Replacements in an antibody Fv against a bacterial cyclase

The target was a bacterial cyclase: MPVMMVKHKVADFKQWKEVFDSMNETRRGYGWTAHEVYQDAGDPNTVTIVNHMKDIQRAKEYGTSDVLRSGMAKAGVVSAPEILFLNDAEFKEY

The starting heavy and light chains, numbered sequentially like the target, were: VH: EVQLVESGGGLVQPGGSLRLSCAASGFTFDDYWIHWVRQAPGKGLEWVASIHPGDDSTYYADSVKGRFTISADTSKNTAYLQMNSLRAEDTAVYYCARRSDDSYTPGFAYWGQGTLVTVSS VL: DIQMTQSPSSLSASVGDRVTITCRASQSDVLGVAWYQQKPGKAPKLLIYSDSTLASGVPSRFSGSRSGTDFTLTISSLQPEDFATYYCQQDNGWDITFGQGTKVEIK

Computed backbone of the complex, before any changes:
């Protein structure tokens, strides 16, 4: 199952999260299935999102879409994203 | 029949200012990002700035931040590039551009003819 | 910012030749690459988007591919109208950068 990890800085986490959540249906339409949101332990406005998707090509299309570009501007994203495309290797509970 | 027409280019001295216009027609202006891309003589393409006229969201290349301001007037279907503190390296043909009608299609399918800005003493 | 390094900067080729142009991204977080053709005095024309998808009306002799951070435009059999300058463009959802261009000349 492919995963896209995105890290960027936002102006204000709460406001960012409202806009991010408002786009849940849009993400579902592009084939996204789940997300995980993490705040940096030392800076709550540095956000890492782990995105789960059906199709990596559709994810890249969303990532370059005008709808996401406008969403990031409205949400107050203030740094260039760091982006990784990853595959599952292991999940293990202790 | 998407059309983009740039205007406002000309000769200006270093340190001067100039405002470029991108008149748009054939589409709902408020719904599409407008991009400025420049090309210095004999050189390649460089993205400059972008605006979404419907909500005034903007992005700037690092090379122009603080000197250039992009704006739009939705009543005139026109985007503007206000260029201040101009330098010789800003000499270029300035194009405005738009993506295809499908928001899923990256890359610029529509371009204007370009307008020349010459910064020379 | 992600730099796109195009190679070669120029090449000479004959009609019928297979031509390959490469862009290399400085980082792996490029989401998509577009390719443009530009003739003197004209605006660029979109050829390829999303690494490998042909734009509407573009002949099938043009193709694009990706391997890691290397992106390739191929012209399978060069035609007289293909002598032009070619640019790659990356998009990472935040900013847009172009390669420096590859001039394809006759001979």

Every structure and outcome described here was computed rather than measured.

The first trial changed heavy tyrosine-sized and larger side chains in two loops: tryptophan 33 to tyrosine in CDR-H1 and histidine 52 to threonine in CDR-H2. Trp33 lay against the target's Asp66, Arg69 and Ser70, hydrogen bonding to the serine, which His52 only grazed. With these replacements, the target was predicted to be held far more weakly. The variant could not be placed reliably, so no contacts explained the loss.

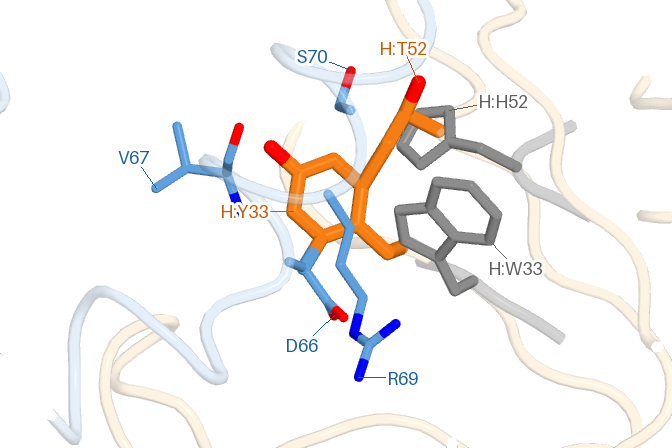
Heavy tryptophan 33 to tyrosine and histidine 52 to threonine near target Asp66, Arg69 and Ser70, with old side chains gray, new ones orange and target residues blue. Each close-up shows one of several predicted models, with close polar atoms joined by dashes; the text follows the consensus of the predictions, so the two can differ.

Trial 2 changed light aspartate 29 to glycine in CDR-L1 and light threonine 53 to lysine in CDR-L2. Asp29 rested on target Ile83, while Thr53 had no consistent partner. Owing to the pair, the modelled complex strengthened, and this became the running best. Gly29 only brushed Ile83, and Lys53 just reached target Gln57 and Glu61. Meanwhile heavy Ser103 and Tyr104 gained contacts along target Thr64 to Asp66. Removing a carboxylate from beside a hydrophobic residue may have helped, but neither replacement was tested alone.

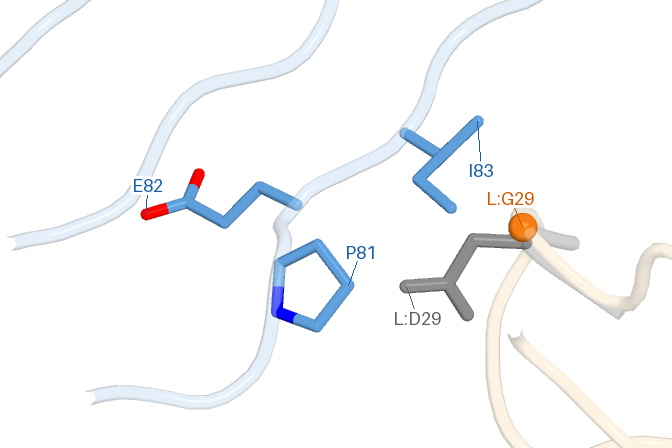
Light aspartate 29 to glycine beside target Pro81, Glu82 and Ile83.

Trial 3 changed heavy proline 106 to serine in CDR-H3 and light lysine 53 to arginine. Pro106 sat against target Thr64, and Lys53 lightly touched Gln57 and Glu61. Predicted affinity stood about level with the running best, which was kept. Ser106 hardly reached Thr64 and Arg53 found no regular partner, suggesting that neither original contact mattered much.

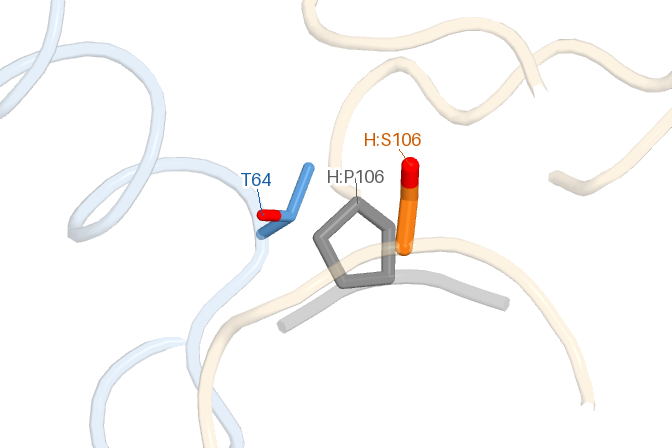
Heavy proline 106 to serine beside target Thr64.

Trial 4 changed heavy tyrosine 59 to phenylalanine in CDR-H2 and light glycine 32 to leucine in CDR-L1. Tyr59 lay on target Arg69 and Ala73 and hydrogen bonded to their backbone; Gly32 made no lasting contact. The computed verdict was beneficial, and both were carried forward. Phe59 kept the packing without the hydrogen bonds, and heavy Trp33 gained a bond to the target's Asp66 backbone. Leu32 now nestled against target Lys60, Glu61 and Thr64, probably filling empty space beside this helix, where even charged side chains offer aliphatic stems to lean on.

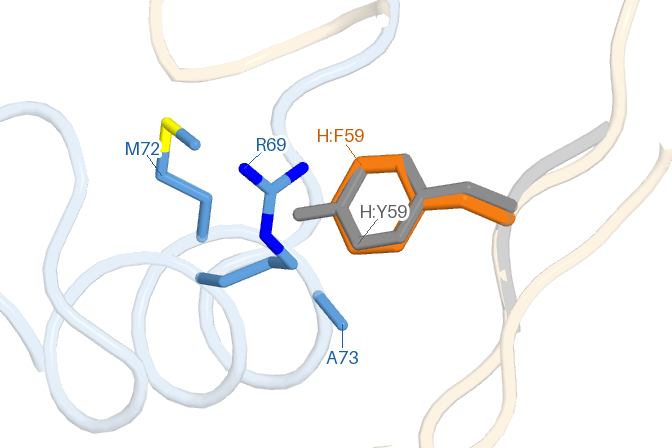
Heavy tyrosine 59 to phenylalanine beside target Arg69, Met72 and Ala73.

Trial 5 changed heavy tryptophan 33 to asparagine and returned heavy phenylalanine 59 to tyrosine. Trp33 covered target Asp66, Arg69 and Ser70, with hydrogen bonds to Asp66 and Ser70, while Phe59 touched Arg69 and Ala73. With both adopted, the target was expected to be held more tightly, making this the running best. Asn33 kept the Asp66 packing and Ser70 bond, and Tyr59 touched only Arg69. Heavy His35 gained a hydrogen bond to Asp66, heavy Ser57 met Ser70, and heavy Ser103 swapped its Asp66 bond for one to target Tyr30, although heavy Asp55 lost some contacts. A smaller polar residue at 33 may have let its neighbours close in on the helix.

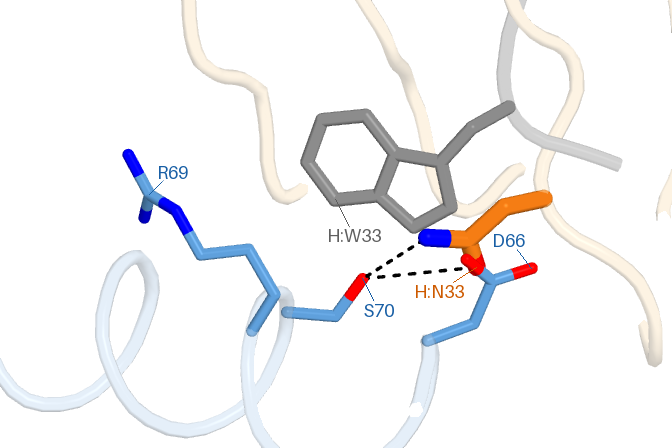
Heavy tryptophan 33 to asparagine beside target Asp66, Arg69 and Ser70.

Trial 6 changed light leucine 31 to asparagine in CDR-L1 and light glycine 93 to arginine in CDR-L3. Leu31 fitted against target Gly63, Thr64, Ile83 and Phe85, while Gly93 skimmed Gly63, Thr64, Arg69, Met72 and Pro81. With these replacements, the modelled complex weakened sharply, and they were dropped. Asn31 gave up most of the leucine's contacts, plausibly being too polar for that patch. Arg93 reached target Leu68, Met72, Pro81 and Ile83, nonpolar company for a charge. Light Asp91 gained a salt bridge to Arg69, but light Trp94 no longer lay against that arginine.

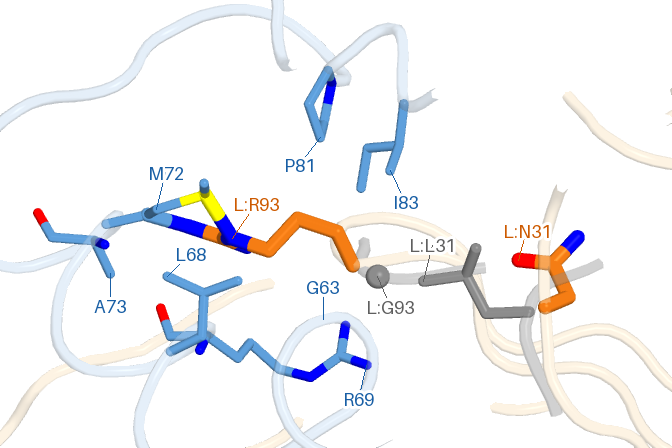
Light glycine 93 to arginine and leucine 31 to asparagine, with target Gly63, Leu68, Arg69, Met72, Pro81 and Ile83.

Trial 7 changed light aspartate 91 to glutamine and asparagine 92 to phenylalanine, both in CDR-L3. Asp91 rested on target Thr64, and Asn92 grazed Ile83. Predicted affinity fell far below that of the running best. No dependable binding mode emerged, so crowding of the loop by two larger side chains was only a guess.

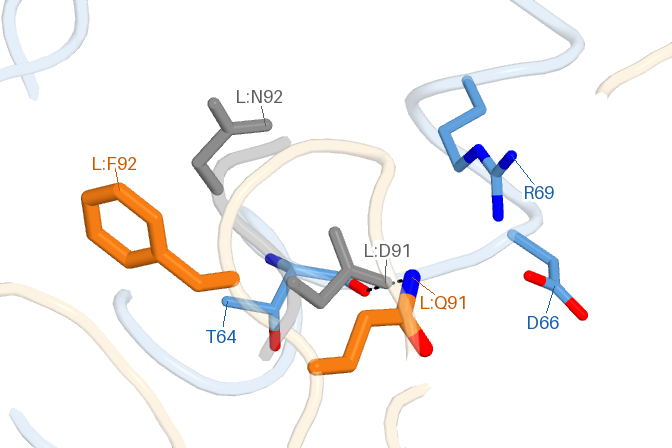
Light asparagine 92 to phenylalanine and aspartate 91 to glutamine near target Thr64, Asp66 and Arg69.

Trial 8 changed heavy arginine 99 to lysine in CDR-H3 and light aspartate 91 to arginine. Arg99 formed a salt bridge with target Asp66 and hydrogen bonded to the backbone of Thr64, the residue Asp91 touched. The computed verdict was strongly detrimental, and the variant's placement was uncertain. Lysine may not bridge two partners as a guanidinium can, and Arg91 might have been repelled by target Arg69.

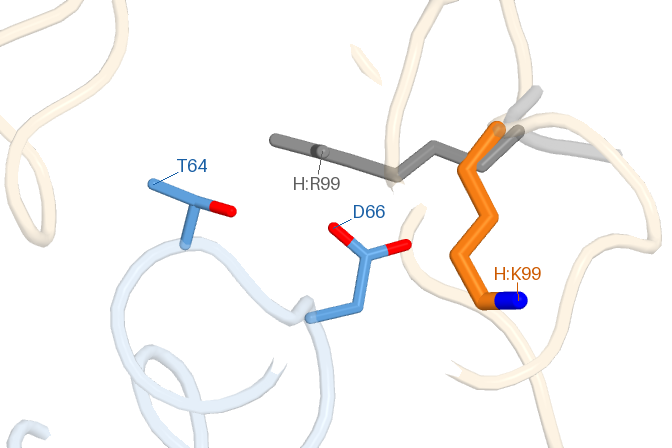
Heavy arginine 99 to lysine, laid onto the earlier design's pose, with target Thr64 and Asp66.

Trial 9 changed heavy tyrosine 59 to histidine and light glycine 93 to serine. Tyr59 leaned on target Arg69, and Gly93 lay close to the surface around it. With this pair, the target was predicted to be held much more weakly. His59 made no sustained contact, and although Ser93 hydrogen bonded to the target's Gly63 backbone, light Trp94 again lost its packing against Arg69. Even a small side chain at 93 may have disturbed the loop.

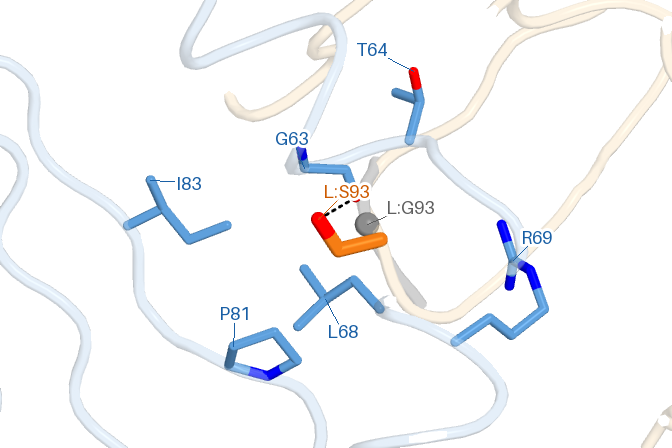
Light glycine 93 to serine among target Gly63, Thr64, Leu68, Arg69, Pro81 and Ile83.

Trial 10 revisited the same residues flanking target Arg69, changing heavy tyrosine 59 to tryptophan and light glycine 93 to tyrosine. Owing to these replacements, the modelled complex weakened greatly. Trp59 spread over target Arg69, Ser70 and Ala73, while Tyr93 reached Val6, Leu68, Met72, Pro81 and Ile83 and hydrogen bonded to His8 and Arg69. Yet light Trp94 lost its hold on Arg69 and Met72. Every side chain tried at 93 coincided with Trp94 slipping off Arg69, suggesting a cost that new contacts did not repay.

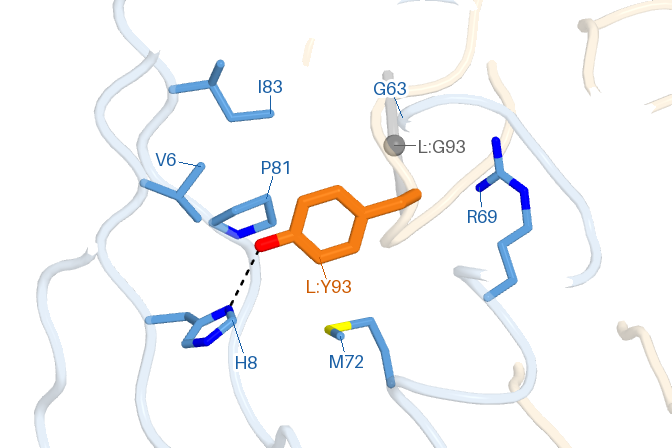
Light glycine 93 to tyrosine among target Val6, His8, Arg69, Met72, Pro81 and Ile83.

Trial 11 changed heavy serine 57 to aspartate in CDR-H2 and heavy tyrosine 104 to leucine in CDR-H3. Ser57 touched target Ser70 and Lys74. Tyr104 lay against target Tyr30 and Arg58, hydrogen bonding to Arg58 and the Gly29 backbone. Predicted affinity stood roughly level with the running best, which remained. Asp57 kept the serine's partners, and Leu104 met Tyr30 and Glu61 without the hydrogen bonds, which therefore looked dispensable.

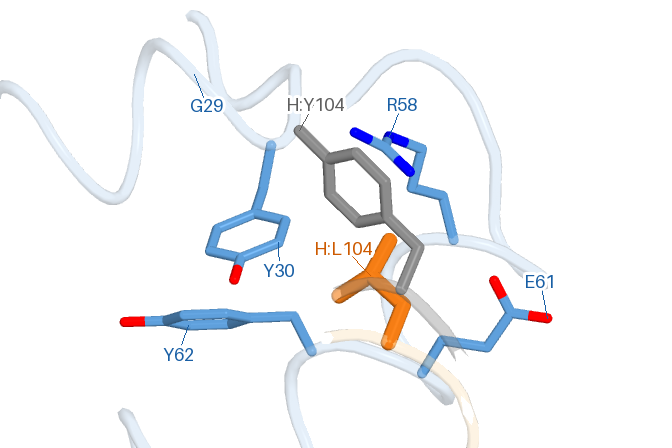
Heavy tyrosine 104 to leucine near target Gly29, Tyr30, Arg58 and Glu61.

Trial 12 changed heavy serine 57, beside target Ser70 and Lys74, to isoleucine, and heavy tyrosine 104, on Tyr30 and Arg58, to tryptophan. The computed verdict was inconsequential, and neither was kept. Ile57 added target Ala73, while Trp104 retained only Tyr30. Both sites apparently had room for more bulk without rewarding it.

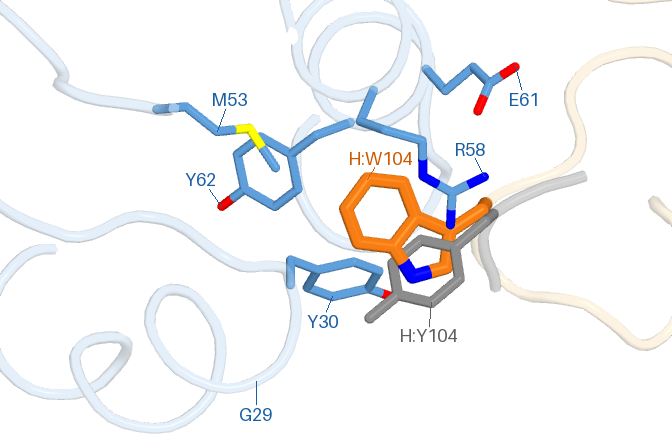
Heavy tyrosine 104 to tryptophan near target Gly29, Tyr30, Arg58 and Glu61.

Trial 13 changed heavy tyrosine 104 to lysine and returned light lysine 53 to threonine. Tyr104 engaged target Gly29, Tyr30 and Arg58, and Lys53 by now formed a salt bridge with Glu61. With both replacements, the target was expected to be held about equally tightly, so the running best stood. Lys104 still lay on Tyr30, despite the like charge of Arg58 nearby, and Thr53 lost touch with the target. The salt bridge seemed to contribute little.

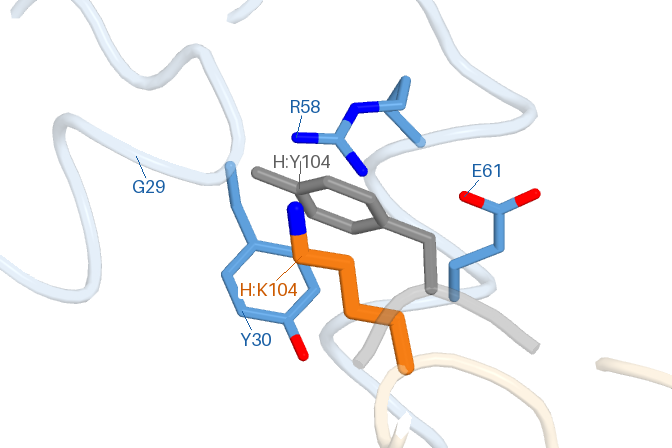
Heavy tyrosine 104 to lysine near target Gly29, Tyr30, Arg58 and Glu61.

Trial 14 changed heavy asparagine 33 to proline and light leucine 31 to phenylalanine. Asn33 touched target Asp66 and bonded to Ser70; Leu31 occupied the patch formed by Gly63, Thr64, Ile83 and Phe85. With this pair, the modelled complex became far weaker and had no trustworthy arrangement. Proline cannot donate a hydrogen bond, and phenylalanine may have been too large, but either could have been responsible.

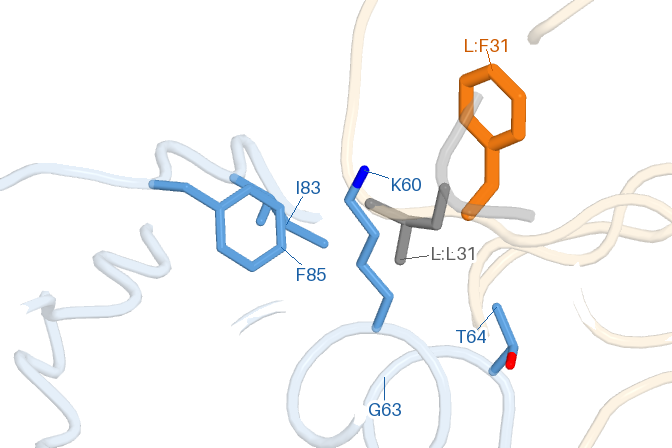
Light leucine 31 to phenylalanine, laid onto the earlier design's pose, with target Gly63, Thr64, Ile83 and Phe85.

Trial 15 changed light leucine 32 to phenylalanine and light aspartate 91 to glutamine. Leu32 sat against target Lys60, Glu61 and Thr64, the last shared with Asp91. Predicted affinity stood far below that of the running best, with no convincing placement. The ring may have fitted poorly, although every variant lacking Asp91 had fared this way.

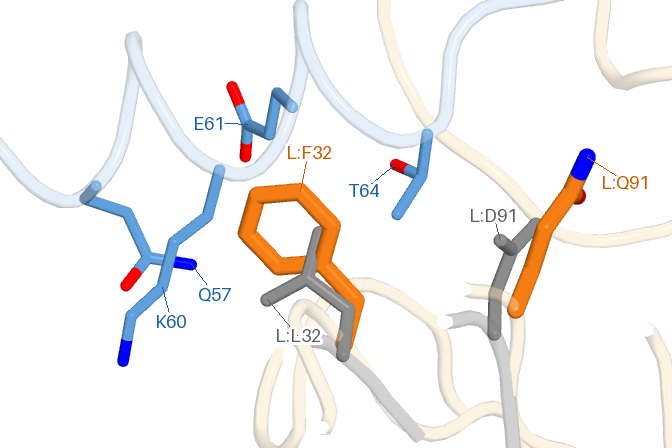
Light leucine 32 to phenylalanine and aspartate 91 to glutamine, laid onto the earlier design's pose, with target Lys60, Glu61 and Thr64.

Trial 16 changed light leucine 32 to histidine and light tryptophan 94 to glutamate in CDR-L3. Leu32 touched target Lys60, Glu61 and Thr64. Trp94 covered Arg69, Met72 and the loop from Val77 to Pro81, its backbone bonding to Arg69. The computed verdict was strongly detrimental, and the variant could not be positioned with confidence. Glutamate was probably a poor substitute for an indole on that largely nonpolar surface, and histidine may have compounded the loss.

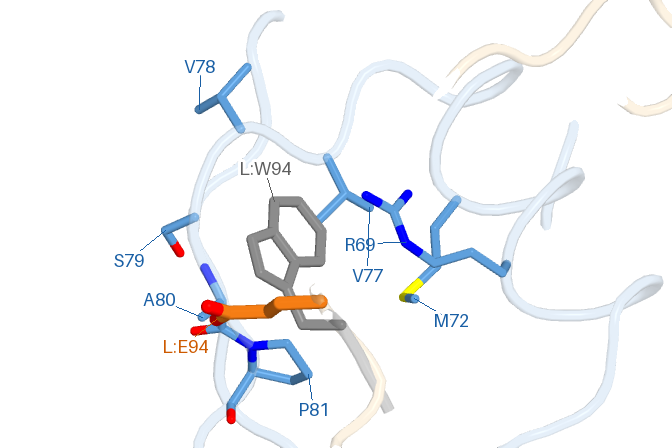
Light tryptophan 94 to glutamate, laid onto the earlier design's pose, with target Arg69, Met72 and Val77 to Pro81.

The overall best was the design from trial 5, predicted to bind far better than the start through a confidently modelled interface. It carried heavy tryptophan 33 to asparagine, light aspartate 29 to glycine, light glycine 32 to leucine and light threonine 53 to lysine: VH: EVQLVESGGGLVQPGGSLRLSCAASGFTFDDYNIHWVRQAPGKGLEWVASIHPGDDSTYYADSVKGRFTISADTSKNTAYLQMNSLRAEDTAVYYCARRSDDSYTPGFAYWGQGTLVTVSS VL: DIQMTQSPSSLSASVGDRVTITCRASQSGVLLVAWYQQKPGKAPKLLIYSDSKLASGVPSRFSGSRSGTDFTLTISSLQPEDFATYYCQQDNGWDITFGQGTKVEIK

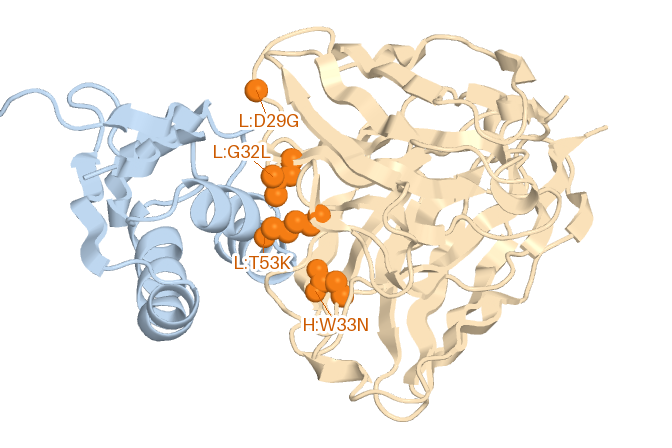
The final complex, with the target pale blue, the binder pale orange and side chains differing from the start as orange spheres.

Because replacements came in pairs, the preferences at single positions remained inferences. Around target Asp66 and Ser70, the predictions favored a polar network of heavy Asn33, His35 and Arg99, with Tyr59 or Phe59 against Arg69. On the light chain they favored leucine at 31 over target Ile83 and Phe85, leucine at 32 against Lys60, Glu61 and Thr64, aspartate at 91, and tryptophan at 94 across Met72 and the adjoining loop. Heavy 57 and 104 and light 53 tolerated varied chemistry, although every residue at 104 kept touching target Tyr30. The predictions argued against any of the side chains tried at light 93, against replacing light Asp91 or Trp94, and against aromatic or polar substitutes for the two leucines.